A tyrosine on a loop, with a leucine and a lysine for company, was the landmark of this site on YajD, a putative HNH nuclease from Staphylococcaceae. Further along the same surface, a helix ended in a phenylalanine, an arginine and a pair of aspartates. The binder was a nanobody. Every structure and binding outcome described here came from prediction, and none was measured.

The target sequence: MKEVNTIPLKKCNKVNCNKLIDFKESYCDEHRHLKNEYKKNYDSLRYERDKMFVRFYNSKQWKDTRRTVMFRDDNLCQNCLRNGLYTKANVVDHVIEVKDDYDKRLDTDNLEALCHECHNNKTIREKKRRAGEG

The starting nanobody: EVQLLESGGGLVQPGGSLRLSCAASGFTFSDSSLYWVRQAPGKGPEWVSTIRKYDDRTYYADSVKGRFTISRDNSKNTLYLQMNSLRAEDTAVYYCAKFDAGDDDGVKYYRGQGTLVTVSS

Modelled complex:
Amino acid sequence: MKEVNTIPLKKCNKVNCNKLIDFKESYCDEHRHLKNEYKKNYDSLRYERDKMFVRFYNSKQWKDTRRTVMFRDDNLCQNCLRNGLYTKANVVDHVIEVKDDYDKRLDTDNLEALCHECHNNKTIREKKRRAGEG
Amino acid sequence: EVQLLESGGGLVQPGGSLRLSCAASGFTFSDSSLYWVRQAPGKGPEWVSTIRKYDDRTYYADSVKGRFTISRDNSKNTLYLQMNSLRAEDTAVYYCAKFDAGDDDGVKYYRGQGTLVTVSS
């Protein structure tokens, strides 16, 4: 059971609506559907974008390209090779991430084989960059 | 069976040049990426250069970029390394190498006996 205290009131967010509502709410009862409509549209657009990336990584085109790049790179981690080490590759990495430039997703010049360690280190650096940069 | 035989090493002064050769047999030469690797005394192997299968793109370690040139002649099954502006730090046994996918998740490594390059003032 909710304990009732004096709660600040605000105006409903619908243009030209003058109903006073709980400060924690966005819309009065008459306009509550607008909150769900905006959220539904946002979630739908995000869902379709995320589904596109999942479909890409599961696609035949990607799997064939990954295989081609692994064969091209002789199953060697290219970062380790540049540092004078011969390490088995485990993944094919996008130099420019798919979410940063979708058109380069199948460009083999944007792809190289990496071991787990080098790939994880790149992933950590990219996450820090995005989190620090906003 | 894969056979690789390096030649062309020798003693050279700093700033000098050498051309290394690698005679190859026992595999489809033109369909293979080929590598130059070097090993200085008391050190582990160091990748030097790659010529990539199919498109012949070339790659170099930072320490040799602009001084070394990898190339091949598919009609002679021969890989080359032109080394210019040699430095003391280039002193090593040079190997040509080929990698294949291993039986499991490994990488099978082939190289020759190597050819010694000594850069000494």
């Amino acid at each position: 059971m909710k304990e009732v205290n004096t709660i600040p009131l605000k105006k409903c967010n619908k243009v030209n609506c003058n109903k006073l509502i709980d400060f924690k709410e966005s819309y009065c009862d008459e306009h509550r559907h607008l909150k769900n409509e905006y959220k539904k549209n946002y979630d739908s657009l995000r869902y379709e974008r995320d589904k596109m990336f999942v479909r890409f990584y599961n696609s035949k085109q990607w799997k064939d390209t990954r295989r081609t790049v692994m064969f091209r790179d002789d199953n060697l981690c290219q970062n380790c090779l540049r540092n004078g080490l011969y390490t088995k590759a485990n993944v094919v990495d996008h130099v420019i991430e798919v979410k940063d430039d979708y058109d380069k997703r199948l460009d083999t010049d944007n792809l190289e084989a990496l071991c787990h360690e080098c790939h994880n280190n790149k992933t950590i650096r990219e996450k820090k960059r995005r989190a620090g940069e906003g | 069976e894969v056979q690789l035989l390096e030649s062309g090493g020798g003693l050279v002064q700093p700033g000098g040049s050498l051309r290394l050769s690698c005679a190859a047999s026992g595999f489809t030469f033109s369909d293979s990426s080929l590598y130059w690797v070097r090993q200085a005394p008391g050190k582990g192997p160091e990748w030097v250069s790659t010529i990539r299968k199919y498109d012949d793109r070339t790659y170099y370690a930072d320490s040799v970029k602009g001084r070394f040139t990898i190339s091949r002649d598919n009609s002679k099954n021969t890989l080359y390394l032109q080394m210019n502006s040699l430095r003391a730090e280039d002193t090593a046994v040079y190997y040509c190498a080929k990698f294949d996918a291993g039986d499991d998740d490994g990488v099978k490594y082939y190289r020759g006996q190597g050819t010694l390059v000594t850069v000494s003032s």

Residues are numbered sequentially along each chain, not by an antibody scheme. In the starting model, the nanobody's CDR2 faced target F71, R72, D74 and D109, and Y35 of CDR1 reached target D74 and L81. CDR3 covered target N75, L76, Y86 and K88, while framework residues V37, P45 and W47 lay against target Y86, L81 and R82. Each candidate was made from the best design so far, the template, and compared with it.

The first candidate carried S33→K/K53→I. S33 in CDR1 had only grazed target R72 and D74, whereas K53 in CDR2 had rested on target F71, hydrogen-bonded to its backbone and formed a salt bridge with D74. Predicted binding was far weaker, and the nanobody could not be placed reliably. Crowding at 33 or the loss of the salt bridge could have been responsible.

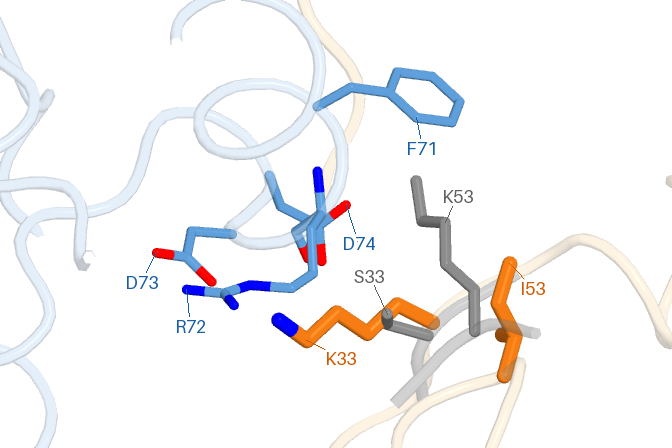
S33→K/K53→I laid onto the template's pose near target F71, R72, D73 and D74, with old side chains gray, new ones orange and target residues blue. The close-ups each come from a single predicted structure, whose polar contacts are dashed; the discussion ignores those that don't recur across predictions.

Y54→L changed a CDR2 tyrosine that had leaned on target F71. The modelled interaction got stronger, and this candidate became the template. The leucine touched target R72 as well as F71, and in CDR3, Y109 gained a contact with target Y86. A compact, branched side chain probably fitted the end of the helix better than the ring had.

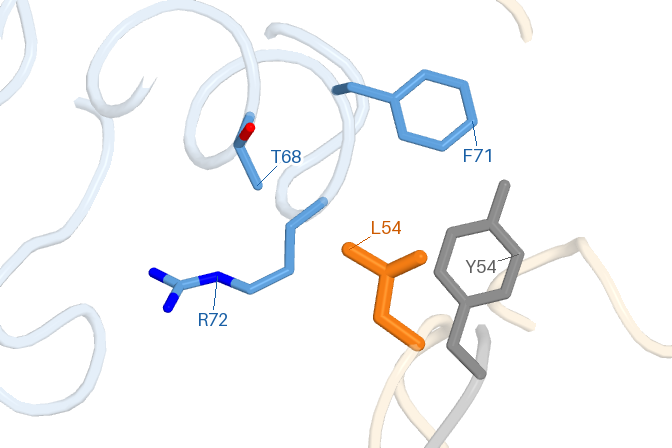
Y54→L beside target T68, F71 and R72.

R52→D/K53→P replaced a CDR2 arginine that lay against target R72 despite their like charges, along with the lysine that engaged target F71, R72 and D74. The result was much weaker predicted binding, with no dependable pose. An aspartate might have complemented R72, but target D73 and D109 were nearby too, and proline may have distorted the loop.

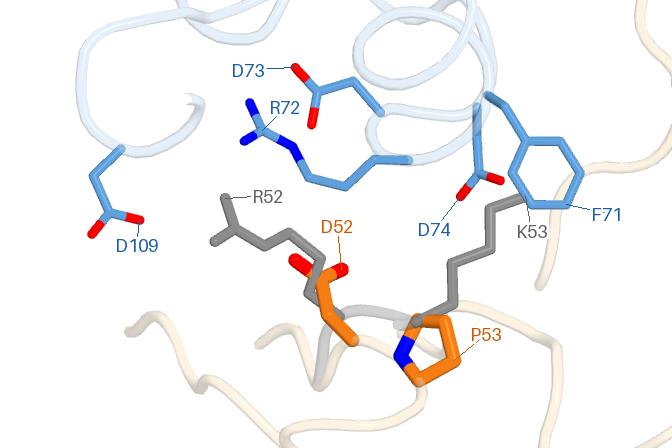
R52→D/K53→P superimposed on the template's pose, with target F71, R72, D73, D74 and D109.

In CDR3, G106→S/Y109→I altered a glycine with no lasting target contact and the tyrosine touching target Y86. Predicted binding hardly moved, so the template stayed. S106 found no partner, and I109 kept the Y86 contact. Elsewhere, binder A101 met target N75 and the backbone of G102 and D103 hydrogen-bonded to target K88, while binder F99 lost target D74. The loop seemed to have adjusted without net benefit.

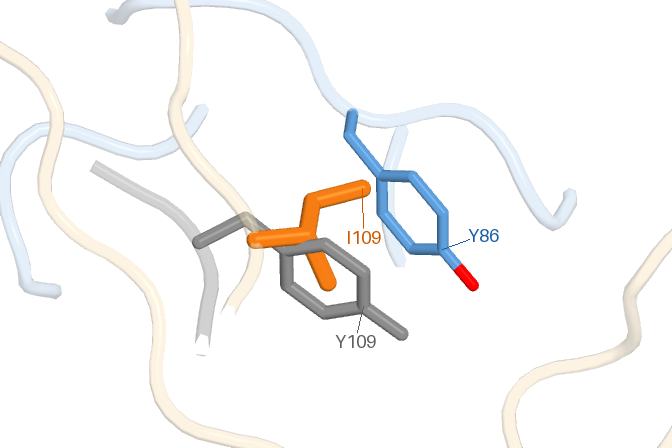
Y109→I next to target Y86.

R52→Y/Y109→I changed the residues lying against target R72 and Y86, respectively. The modelled interaction was about as strong as before, and neither mutation was kept. Both new side chains retained those partners, and again binder A101 gained target N75 as F99 lost target D74. The like-charge pairing at 52 disappeared, but binder R57, now hydrogen-bonded to target T108, came close to R72, perhaps just relocating the repulsion.

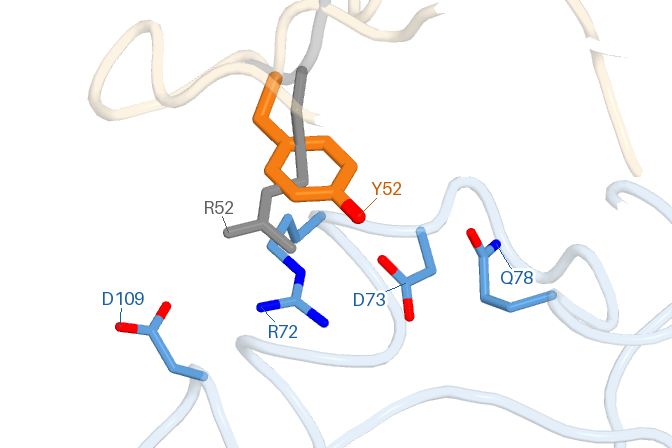
R52→Y among target R72, D73, Q78 and D109.

Next came Y35→N/V107→H. Y35 had hydrogen-bonded to target D74 and rested on L81, and V107 in CDR3 had sat against target N75, L76 and K88. Predicted binding became far weaker, leaving no trustworthy pose. Asparagine was probably too short to do the tyrosine's work, and histidine may have suited the valine's niche poorly, though the effects could not be separated.

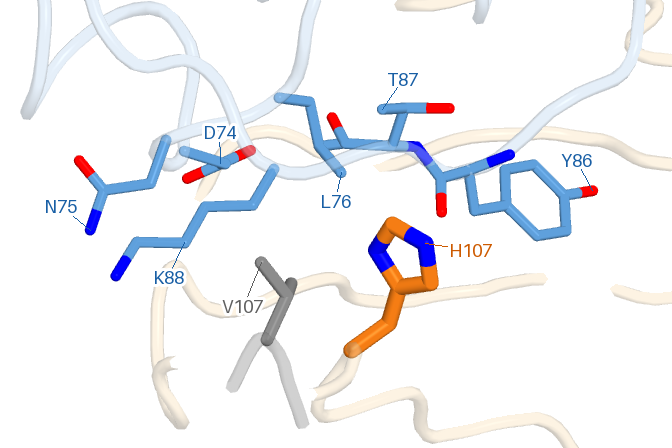
V107→H laid onto the template's pose, with target D74, N75, L76, Y86, T87 and K88.

L54→G removed the side chain that touched target F71 and R72. The modelled interaction got weaker, and the leucine stayed. Glycine made no consistent contact, which suggested that nonpolar bulk here was useful, although added loop flexibility could also have mattered.

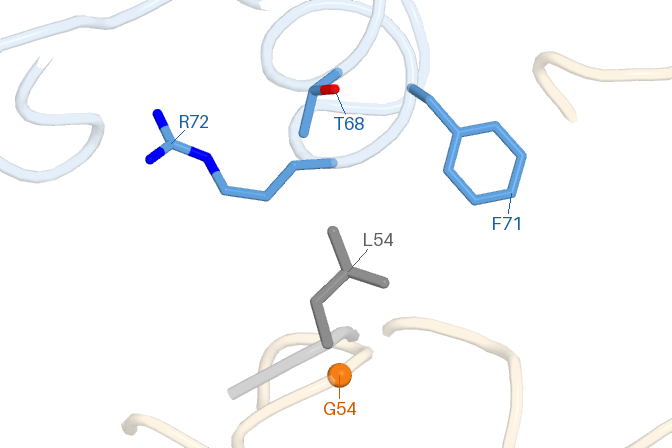
L54→G near target T68, F71 and R72.

T28→S trimmed a CDR1 residue that had no regular partner on the target. Predicted binding was essentially unchanged, and the template was retained. The serine also stayed clear of the target, presumably too distant to matter.

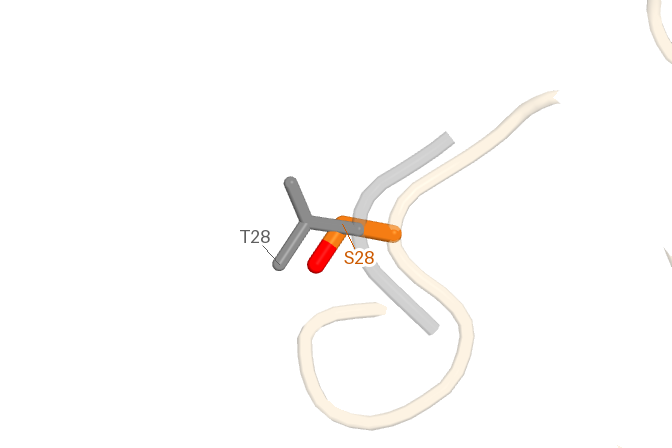
T28→S, with no target residue close enough to be drawn.

K53→M changed only the lysine that contacted target F71 and R72 and paired with D74. This made the modelled interaction far weaker, and no convincing pose emerged. Methionine has a similar length but no charged amine, so losing the salt bridge and the hydrogen bond to the F71 backbone was the likely cost in this template.

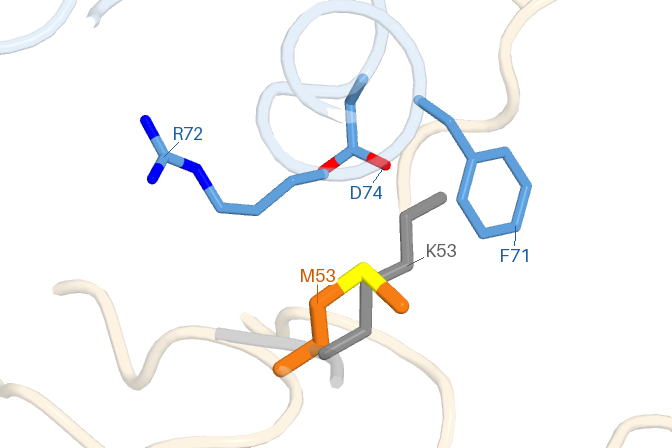
K53→M with target F71, R72 and D74.

Y109→F took the hydroxyl off the ring beside target Y86. There was no real change in predicted binding, and the mutation was not adopted. The phenylalanine made no persistent target contact, so the tyrosine's contact had apparently been worth little.

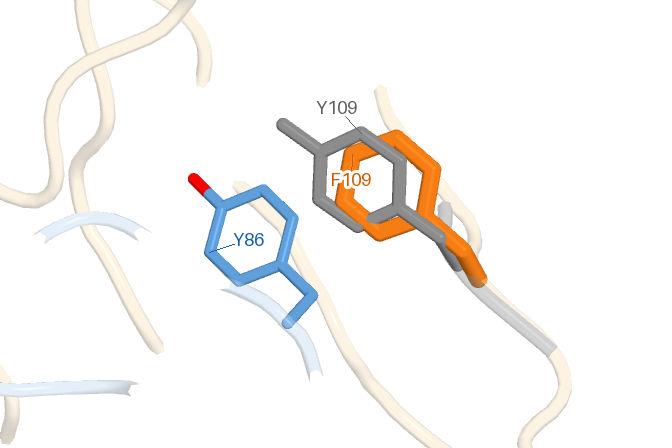
Y109→F and target Y86.

S33→D put an acid where the serine had brushed target R72 and D74. Predicted binding was much weaker, and the model could not settle on a placement. Repulsion from target D73 and D74 was a plausible cause, as was a simple lack of room.

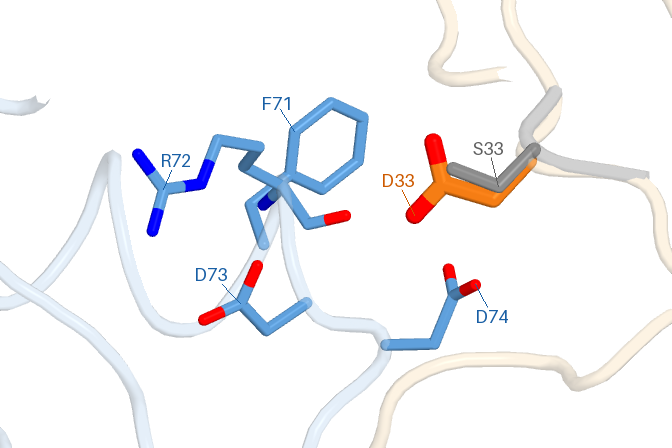
S33→D superimposed on the template's pose near target F71, R72, D73 and D74.

S33→Q/R52→H changed the same serine together with the arginine against target R72. The modelled interaction got far weaker, with no reliable pose to inspect. The histidine may have contributed, but lysine, aspartate and glutamine at 33 had now all accompanied large losses, hinting at a space too tight for them whatever their charge.

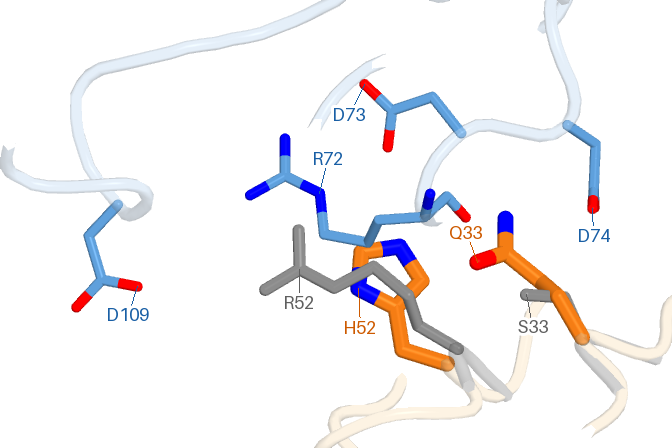
S33→Q/R52→H laid onto the template's pose, with target R72, D73, D74 and D109.

R52→Y/K53→V removed the positive charges beside target R72 and D74. Predicted binding held about level, and the template stood. Y52 lay against target R72, and V53 against F71 and R72. Binder Y35 gained packing with target D74 and R57 with target D109, while L54 lost target F71. The salt bridge at 53 was therefore dispensable in this setting. Less repulsion at 52 may have compensated, but the contacts did not fully explain the contrast with methionine.

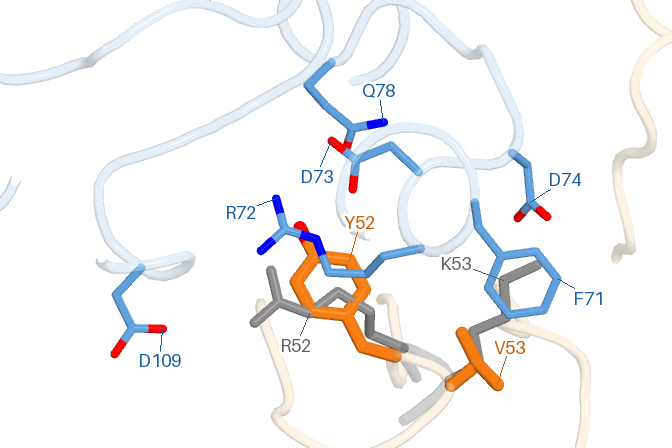
R52→Y/K53→V among target F71, R72, D73, D74, Q78 and D109.

R52→K/R57→K exchanged two CDR2 arginines for lysines; the first had touched target R72, and the second had formed a salt bridge with target D109. Predicted binding was stronger, making this the new template. K57 preserved its bridge. K52 remained near R72 but added a salt bridge to target D73 and a hydrogen bond to Q78, and binder Y35 settled against target D74 and L76. The slimmer lysine at 52 probably reached partners that arginine had missed, though neither mutation was tried alone.

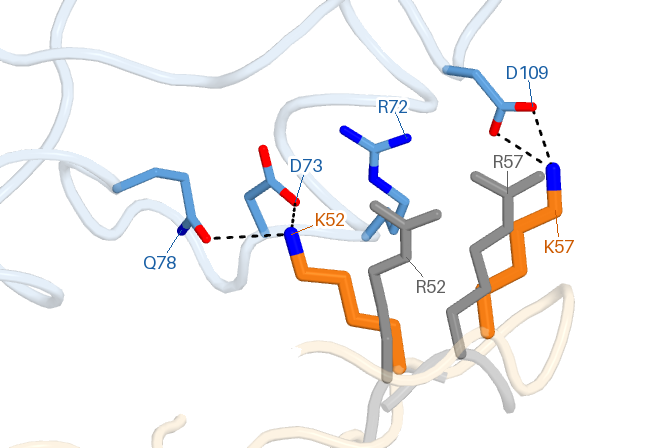
R52→K/R57→K with target R72, D73, Q78 and D109.

K52→R/Y109→F returned arginine to the position engaging target R72, D73 and Q78, and altered the ring on target Y86. The modelled interaction got weaker, and the candidate was dropped. R52 stayed near R72 and paired with target D109 instead of D73 and Q78, and binder Y35 lost its recent packing. F109 still touched Y86, as did framework V37. Since Y109→F had been neutral earlier, position 52 was the likelier cause.

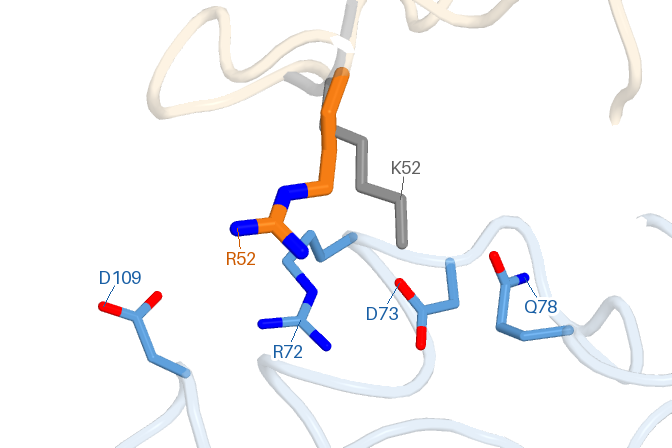
K52→R near target R72, D73, Q78 and D109.

A101→V/Y109→I enlarged a CDR3 alanine that had only skimmed target N75 and replaced the tyrosine on target Y86. Stronger predicted binding followed, and both mutations entered the template. V101 nestled against target N75, L76 and K88, while I109 held Y86. Binder D105 gained a salt bridge to target K88, V107 reached target Y86, and D55 was no longer close to the like charge of target D109, although F99 lost target D74. Y109→I had brought no gain in earlier pairings, so the valine plausibly helped by filling a gap, but it was never isolated.

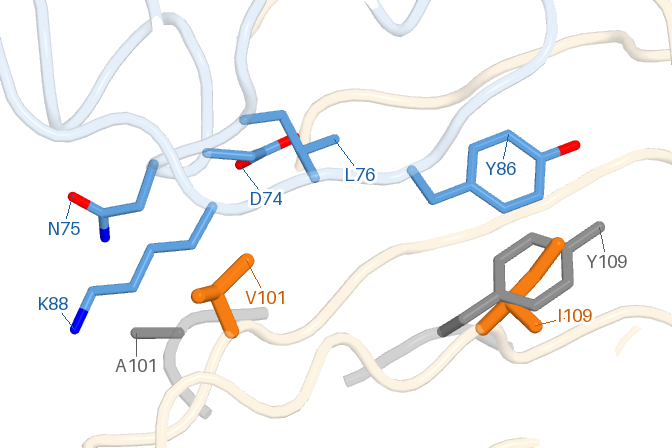
A101→V/Y109→I with target D74, N75, L76, Y86 and K88.

K52→D/K53→Y replaced the lysines that formed salt bridges with target D73 and D74. Predicted binding turned far weaker, and no credible pose remained. Both bridges were necessarily forfeited, and an aspartate facing the acidic pair probably added repulsion.

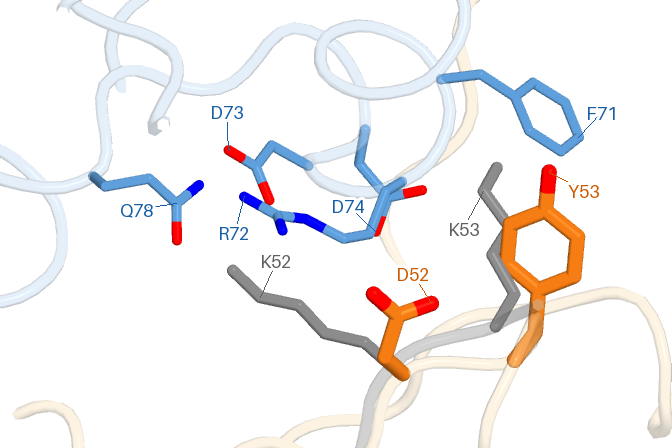
K52→D/K53→Y laid onto the template's pose, with target F71, R72, D73, D74 and Q78.

Y35→A/K52→E removed the ring spanning target D74 and L81 and reversed the charge that met target D73 and Q78. The modelled interaction got much weaker, the placement became uncertain, and the template was kept. A cavity at 35 or an acid beside D73 could each have accounted for this.

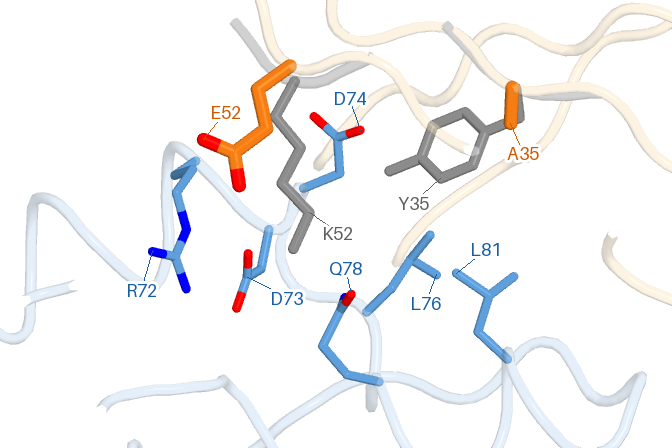
Y35→A/K52→E superimposed on the template's pose, with target R72, D73, D74, L76, Q78 and L81.

The best design overall carried R52→K/Y54→L/R57→K/A101→V/Y109→I. Its predicted binding was far stronger than that of the starting nanobody, although confidence in its modelled interface was only moderate.

Its sequence: EVQLLESGGGLVQPGGSLRLSCAASGFTFSDSSLYWVRQAPGKGPEWVSTIKKLDDKTYYADSVKGRFTISRDNSKNTLYLQMNSLRAEDTAVYYCAKFDVGDDDGVKIYRGQGTLVTVSS

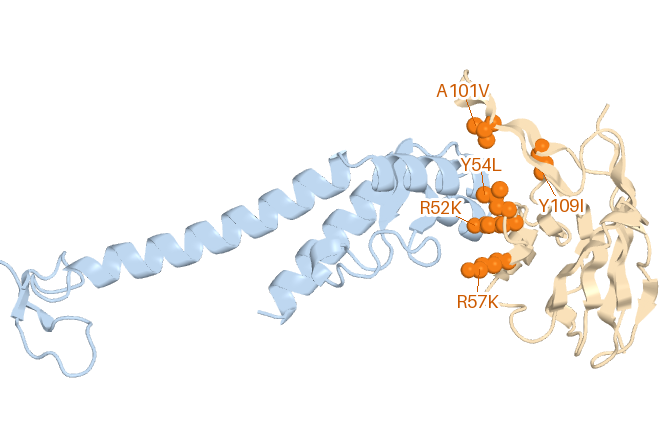
The whole final complex, with the target pale blue, the binder pale orange and the side chains that differ from the start as orange spheres.

The predictions favored a binder that met the target's acids with lysines: K52 for D73 and neighboring Q78, K53 for D74 and the F71 backbone, and K57 for D109. Beside these, the best design kept a small S33, hydrogen-bonded to the backbone of target R72, and Y35 spanning target D74 and L81. Branched nonpolar side chains suited the flanks, with L54 on target F71 and R72, and V101 and V107 around target L76. Binder W47 on target L81 and R82, F99 on target L76 and Y86, and D105 paired with target K88 completed the surface, while binder position 109 tolerated tyrosine, phenylalanine or isoleucine.

The predictions disfavored larger residues at binder position 33 and glycine at 54. Acids at 52, smaller residues at 35 and histidine at 107 also fared badly, though they were seen only in paired mutations. Replacing K53 was risky, and left predicted binding intact only when valine there came with tyrosine at 52.